Researcher: The target is an ArnR1-like winged helix-turn-helix domain-containing protein from Thermocladium.

Target sequence: MRDSKKKRSRIEIIADILKYLDNNGCSRPTRMSTALNLSYDKLMDYVKELAAKGMIETNIEGICITSRGLQFLREYIRWSSFAKSFGIDI

Starting nanobody: QVQLQESGGGLVQAGGSLRLSCAASGRTSDLAAMGWFRQAPGKEREFVAAIDLINDITYDADSVKGRFAISRDNAKNTVYLQMNSLKPEDTAVYYCAAAVRLRGPYLPESYDYWGQGTQVTVSS

Predicted complex (target, then binder):
Amino acid sequence: MRDSKKKRSRIEIIADILKYLDNNGCSRPTRMSTALNLSYDKLMDYVKELAAKGMIETNIEGICITSRGLQFLREYIRWSSFAKSFGIDI
Amino acid sequence: QVQLQESGGGLVQAGGSLRLSCAASGRTSDLAAMGWFRQAPGKEREFVAAIDLINDITYDADSVKGRFAISRDNAKNTVYLQMNSLKPEDTAVYYCAAAVRLRGPYLPESYDYWGQGTQVTVSS
Repeated sequence: MRDSKKKRSRIEIIADILKYLDNNGCSRPTRMSTALNLSYDKLMDYVKELAAKGMIETNIEGICITSRGLQFLREYIRWSSFAKSFGIDI
Repeated sequence: QVQLQESGGGLVQAGGSLRLSCAASGRTSDLAAMGWFRQAPGKEREFVAAIDLINDITYDADSVKGRFAISRDNAKNTVYLQMNSLKPEDTAVYYCAAAVRLRGPYLPESYDYWGQGTQVTVSS
């Protein structure tokens, strides 16, 4: 028997995408889809949004995190840790 | 080194349609994106639409959403801008652009190569 699993929030999914790219470098969406437990279509919706915001870029090597995306990720991690110290998940 | 050649501009009445084409030639194998910008007299160059050639993601400006559609022909290194329901405010020189790296699709500085432009004029 499995416990019910909480859905990730939108910001948690964005952070997971950015973490993946930070850890793995430029990556292809099919591999990312599997690793991040997202359908291909859902992943590509996020990719479109993040690229529009300048947090990722695309080149022939794949989808790559930018310095702006990395800055967002690091600030999110800091705020998530801070909020968690008050018992608030973000 | 990539060369871009626009075609399909012209004069059209409001409510009409045009299809712009942009053919890329030269060393095109590293291109990650192609797109369209426009510039009306006395205004700054403005983003219209772009396509991520690697992932087939399209982007369009809010001002043209639902009216314009970017597409491509894989066999010919060509992108198209289908422009429907044209308005007088769509009057501008339309420029094709291409990038080896697509960071911020709406930013002109993300694009490495530019065409010479094609005039689109929409009359009342």

Modeller: Nothing here has been made or tested; all structures and binding effects are predictions.

Researcher: Numbering each chain sequentially, the first candidate has D56→P in CDR2 and L102→F in CDR3. Binder D56 has no steady contact, while L102 hydrogen-bonds to target T58, backbone to backbone. What happens to binding?

Modeller: Predicted binding strengthens, making this the parent, the design we build on. F102 keeps the bond, P56 has no steady contact, and binder N55 gains target I63. Neither replacement can be credited alone.

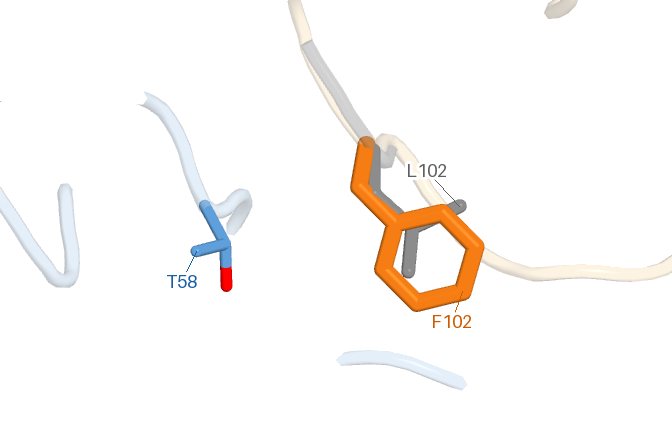
L102→F beside target T58, with the old side chain gray, the new one orange and the target blue. These views use one predicted model apiece and draw its polar contacts as dashes; the description keeps to bonds found in a majority of the models.

Researcher: Is F102→I with Y106→N a gain? F102 makes that backbone bond, and Y106 rests against target A52.

Modeller: No, a predicted loss. The bond survives, but N106 only grazes A52. Losing the aromatic surface at either position may be responsible.

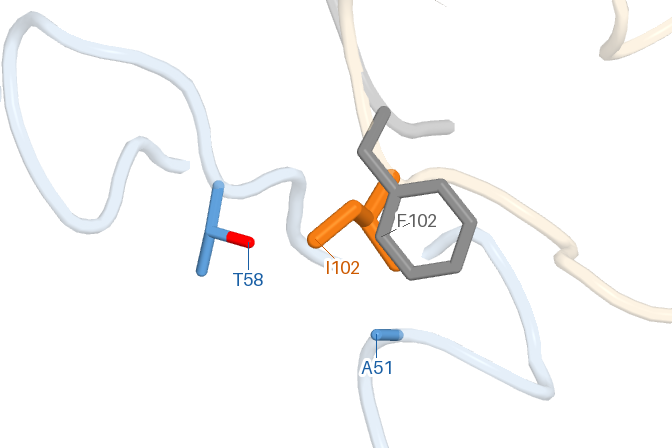
F102→I near target A51 and T58.

Researcher: Binder R101 forms a salt bridge with target E57. Does R101→I, with F102→L at the backbone bond, hold the target more firmly?

Modeller: Far less firmly, by prediction, with no reliable pose. The starting design accommodates L102, so I suspect the isoleucine or the combination.

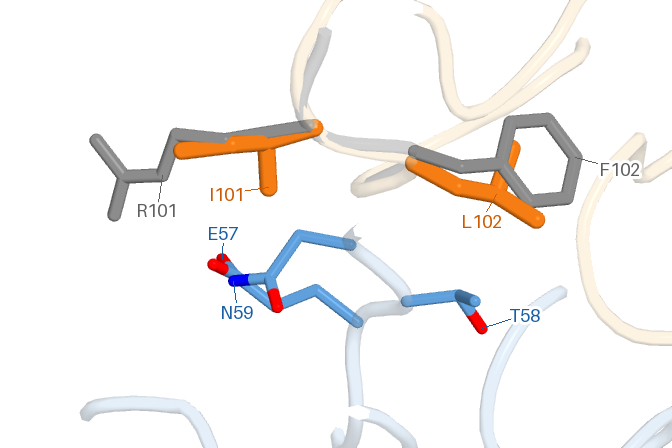
R101→I and F102→L overlaid on the parent's pose, near target E57, T58 and N59.

Researcher: Binder R103 also lies against target E57 and forms a salt bridge. How does R103→Y compare with the parent?

Modeller: Its predicted affinity falls far short, and no convincing complex emerges. Tyrosine cannot supply the positive charge that probably anchors this loop to the glutamate.

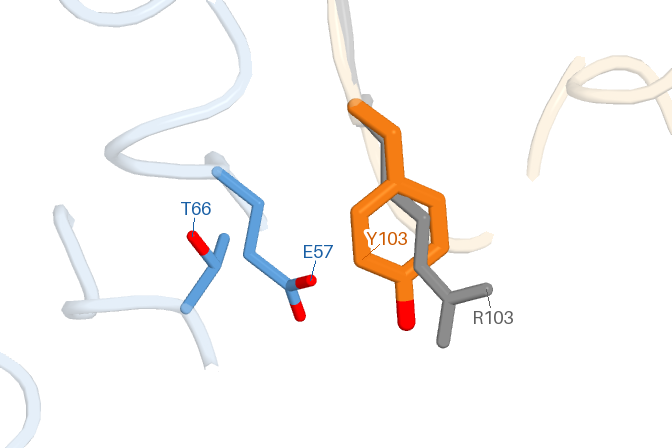
R103→Y overlaid on the parent's pose, near target E57 and T66.

Researcher: What does R101→T do, replacing the other arginine paired with target E57?

Modeller: Modelled binding increases, and this becomes the parent. T101 sits against E57, so this salt bridge is dispensable. A small polar residue may fit better while R103 supplies the charge.

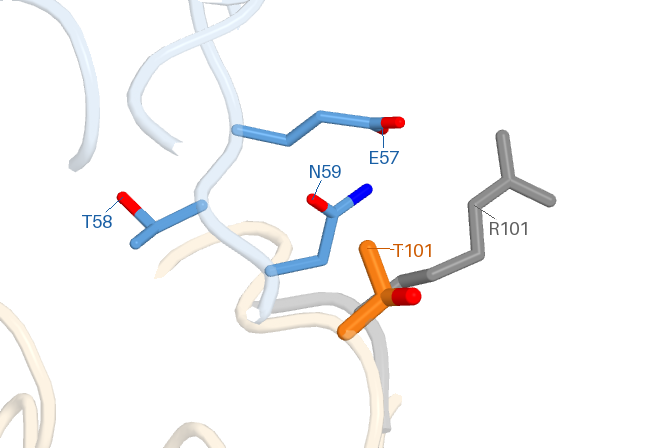
R101→T near target E57, T58 and N59.

Researcher: Do A32→V in CDR1 and V100→L in CDR3 gain binding? Both old residues just brush target T58 and N59.

Modeller: No, the predicted loss is large. V32 reaches target N59 and I60, but binder D52 stops packing against target T58, and binder I54 loses I60. The added bulk may displace CDR2.

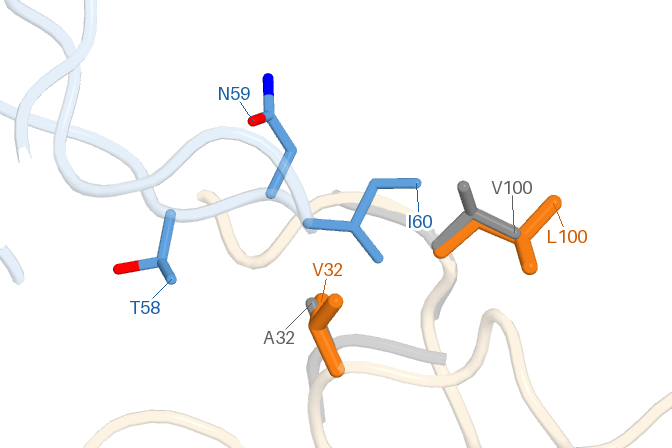
A32→V and V100→L near target T58, N59 and I60.

Researcher: Both T101 and R103 touch target E57, the latter through its salt bridge. Is the grip firmer with T101→S and R103→L?

Modeller: It is predicted to be much weaker, without a dependable pose. Removing the remaining salt bridge is the likely cause, though serine may contribute.

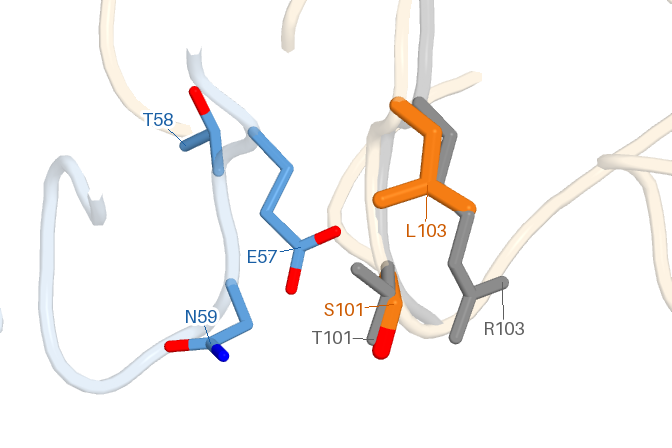
T101→S and R103→L overlaid on the parent's pose, near target E57, T58 and N59.

Researcher: How does L53→R compare? That CDR2 leucine makes no lasting target contact.

Modeller: It falls short in predicted affinity. R53 makes none either, and binder P56 gains target Y40 and M44, so the contacts don't explain the decline.

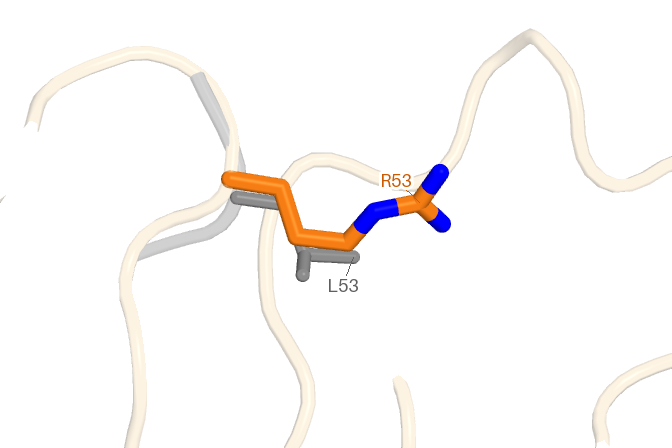
L53→R, with no target residue close enough to draw.

Researcher: Binder G104 lightly touches target A51. What is the impact of G104→L?

Modeller: Computed binding drops sharply, leaving no trustworthy pose. Perhaps the loop, in this parent, cannot accommodate the larger residue.

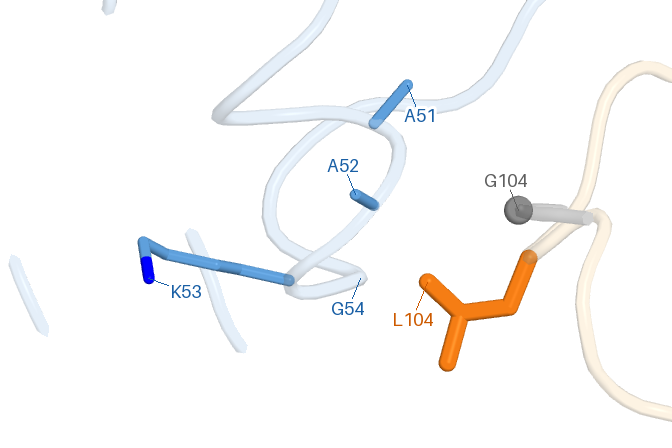
G104→L overlaid on the parent's pose, near target A51, A52, K53 and G54.

Researcher: Binder N55 contacts target M44 and I63, while V100 skims target T58 and N59. Is N55→V with V100→N a gain?

Modeller: Yes, a predicted gain, and both carry forward. V55 adds target P29, while N100 remains marginal. Binder P56 gains target Y40 and M44, and binder D30 gains target I60. Valine plausibly suits this hydrophobic patch, but its effect isn't isolated.

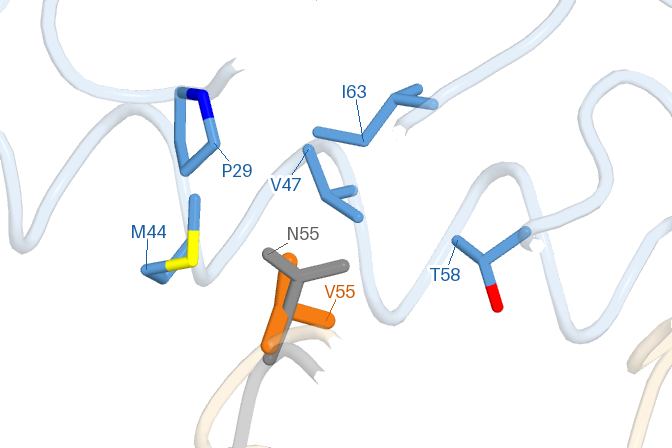
N55→V among target P29, M44, V47, T58 and I63.

Researcher: Binder D52 hydrogen-bonds to target T58, I54 lies along target T58, N59 and I60, and the binder's own T58 makes a backbone hydrogen bond with target K48. Do D52→S, I54→M and T58→I tighten the hold?

Modeller: No, the modelled hold loosens. Both hydrogen bonds persist, but M54 misses target T58, and binder D30 and P56 lose their contacts. Poorer packing may be the cause.

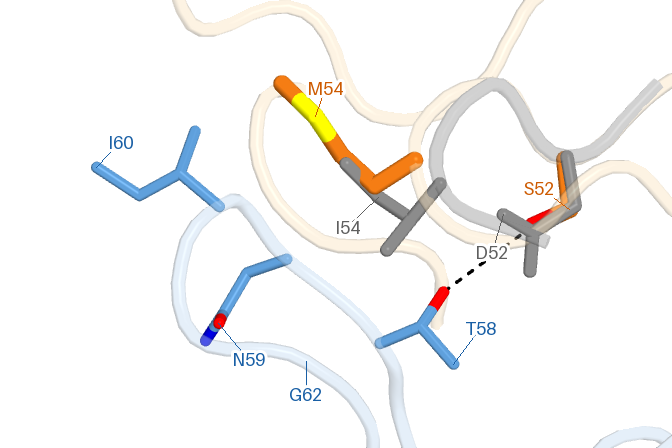
D52→S and I54→M near target T58, N59, I60 and G62.

Researcher: How does I57→P with T58→L and R103→F compare? I57 nestles against target M44, V47 and K48, binder T58 bonds to K48, and R103 pairs with target E57.

Modeller: Predicted affinity is far lower, with no credible pose. Losing R103 could suffice, although proline might also distort CDR2.

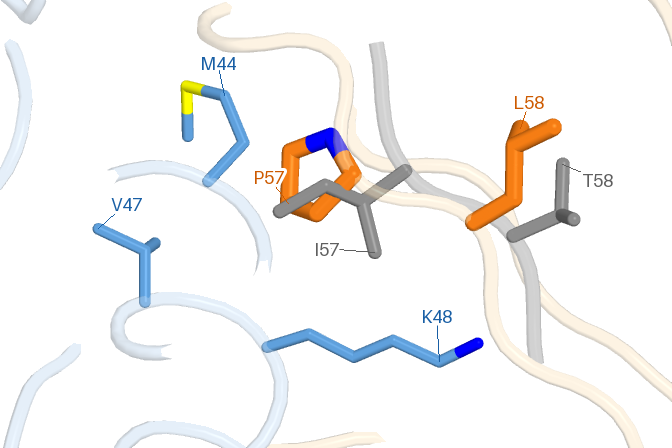
I57→P and T58→L near target M44, V47 and K48.

Researcher: Binder P105 grazes target A52, and Y106 leans on it. What do P105→I and Y106→F do?

Modeller: Predicted binding decreases greatly, and the pose is unresolved. Proline's rigidity or tyrosine's hydroxyl may support the loop; this pair cannot tell us which.

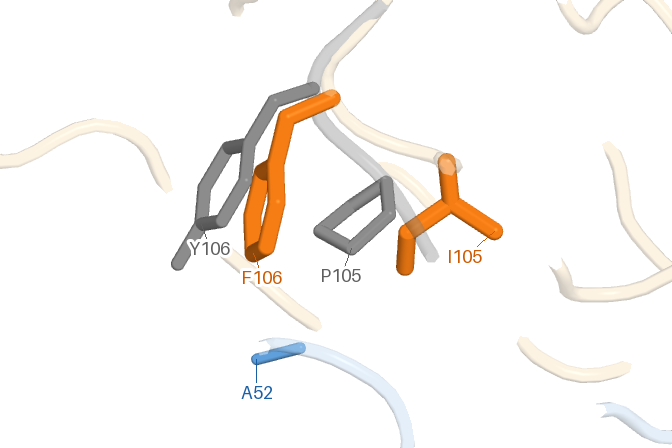
P105→I and Y106→F overlaid on the parent's pose, near target A52.

Researcher: Do T58→K and T101→A gain binding? Binder T58 has its backbone bond with target K48, and T101 contacts target E57.

Modeller: No, they are predicted to lose binding. K58 retains the bond, but A101 hardly reaches E57, and binder P56 loses target Y40 and M44. Alanine may be too small, or lysine unwelcome near the positive K48.

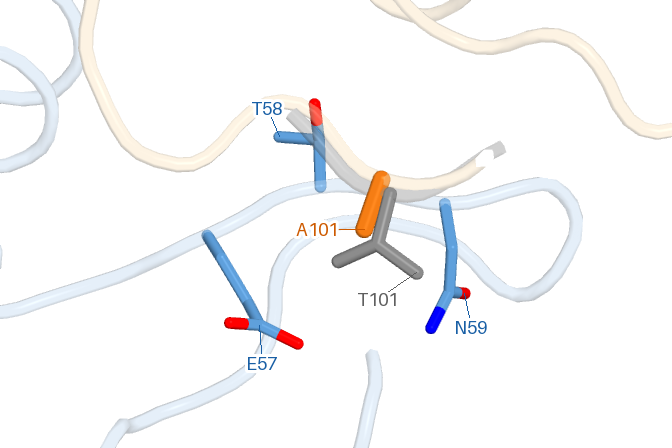
T101→A near target E57, T58 and N59.

Researcher: Is the target held more firmly with L53→R, G104→L and L107→D? Binder L53 and L107 lack steady contacts, and G104 brushes target A51.

Modeller: Yes, more firmly in the model, giving a new parent. L104 forms a backbone-to-backbone hydrogen bond with A51 and packs against target K53 and G54, while binder Y106 leaves target A52. R53 and D107 have no steady contacts. L53→R and G104→L each hurt separately in an earlier parent, so their effects seem to depend on context, perhaps including D107.

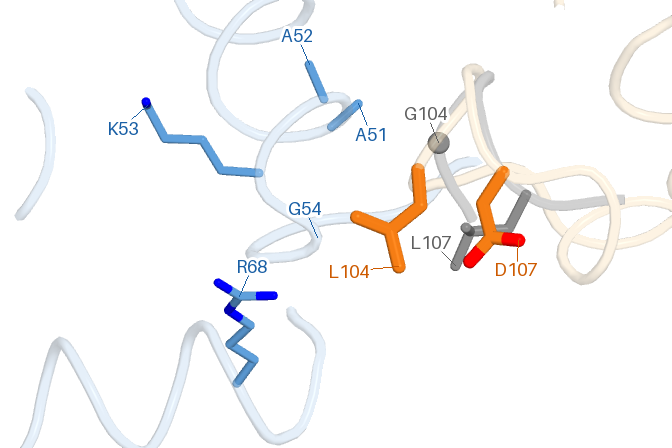
G104→L and L107→D near target A51, A52, K53, G54 and R68.

Researcher: How does P56→G with L104→H compare? P56 touches target Y40 and M44, and L104 has those new contacts.

Modeller: It falls far below the parent in predicted affinity. G56 loses its contacts, H104 keeps only target G54, and binder Y59 loses a hydrogen bond to target K48. Both loops probably sit less snugly.

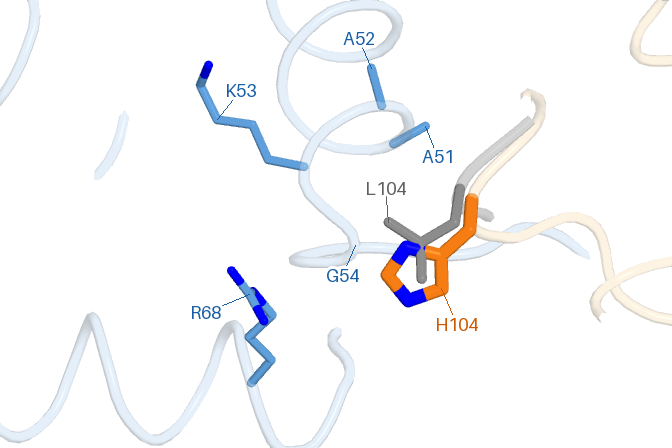
L104→H near target A51, A52, K53, G54 and R68.

Researcher: What about I57→P, T58→K and R103→F? Binder I57 and T58 still engage the helix around target K48, while R103 contacts target G54, E57 and T66.

Modeller: Expected binding plummets, with no reliable pose. Every candidate lacking R103 shares that result, which points to its salt bridge, though the other replacements may contribute.

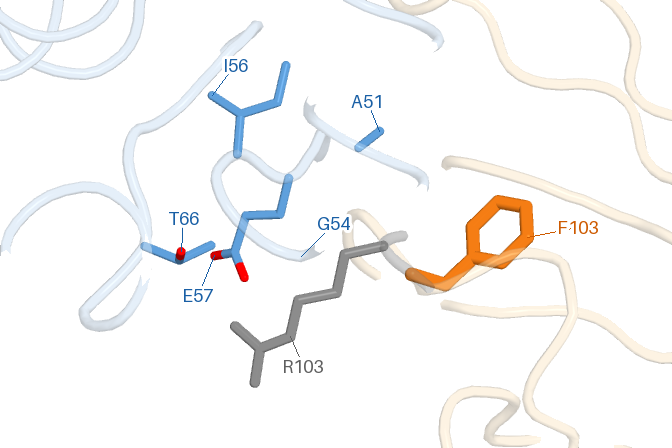
R103→F overlaid on the parent's pose, near target A51, G54, I56, E57 and T66.

Researcher: Binder V55 sits against target M44 and I63. Is V55→F a gain?

Modeller: No, predicted binding declines. F55 additionally reaches target P29, T58 and G62, but binder D52 and I54 stop packing against target T58. The ring appears to crowd out its neighbours.

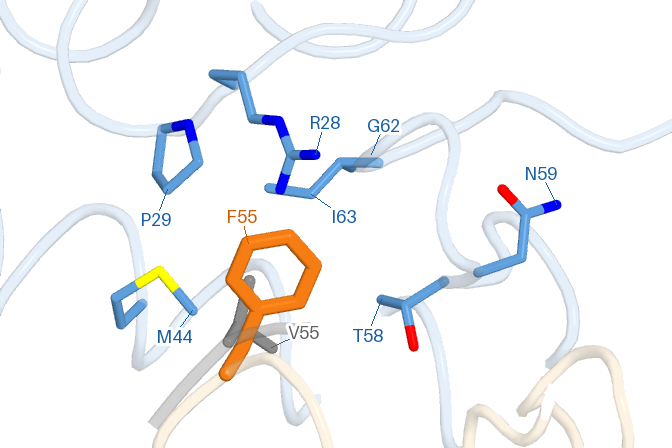
V55→F among target R28, P29, M44, T58, N59, G62 and I63.

Researcher: Does I57→V bind more firmly? The isoleucine touches target M44, V47 and K48.

Modeller: About as firmly, by prediction, so the parent stays. V57 keeps M44 and K48, suggesting that the lost V47 contact matters little.

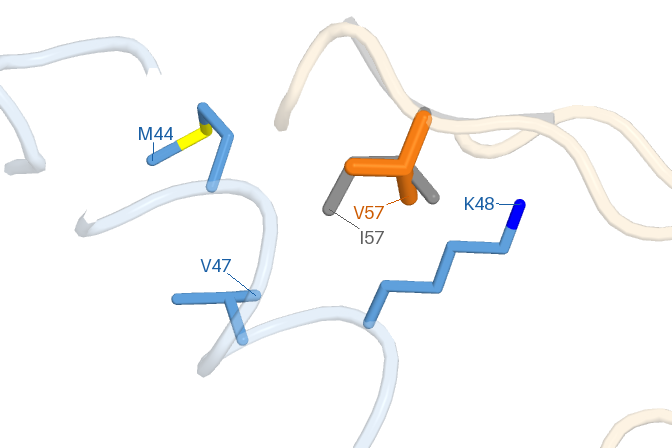
I57→V near target M44, V47 and K48.

Researcher: Which design is best overall?

Modeller: The one carrying L53→R, N55→V, D56→P, V100→N, R101→T, L102→F, G104→L and L107→D. It has a confidently modelled interface and is predicted to bind far better than the start.

Final sequence: QVQLQESGGGLVQAGGSLRLSCAASGRTSDLAAMGWFRQAPGKEREFVAAIDRIVPITYDADSVKGRFAISRDNAKNTVYLQMNSLKPEDTAVYYCAAANTFRLPYDPESYDYWGQGTQVTVSS

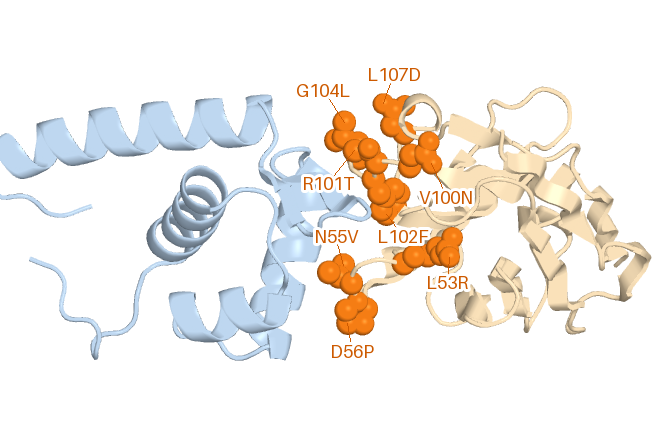
The final complex, with the target pale blue, the binder pale orange and changed side chains as orange spheres.

Researcher: What does this target want from a binder?

Modeller: In CDR3, the predictions favor arginine at 103 to pair with target E57, threonine at 101 beside it, and the backbone of 102 bonded to target T58. Leucine at 104 suits target A51, K53 and G54, but only in the final design's context.

In CDR2, they favor compact hydrophobic residues against the target's M44 surface: valine at 55, proline at 56, and isoleucine or valine at 57. Binder D52 and I54 hold the strand around target T58, while binder T58 and Y59 hydrogen-bond with target K48.

They argue against replacing R103, putting phenylalanine at 55, enlarging 32 and 100 together, or changing P105 and Y106 together. Extra contacts can be a poor trade when they displace neighbouring ones.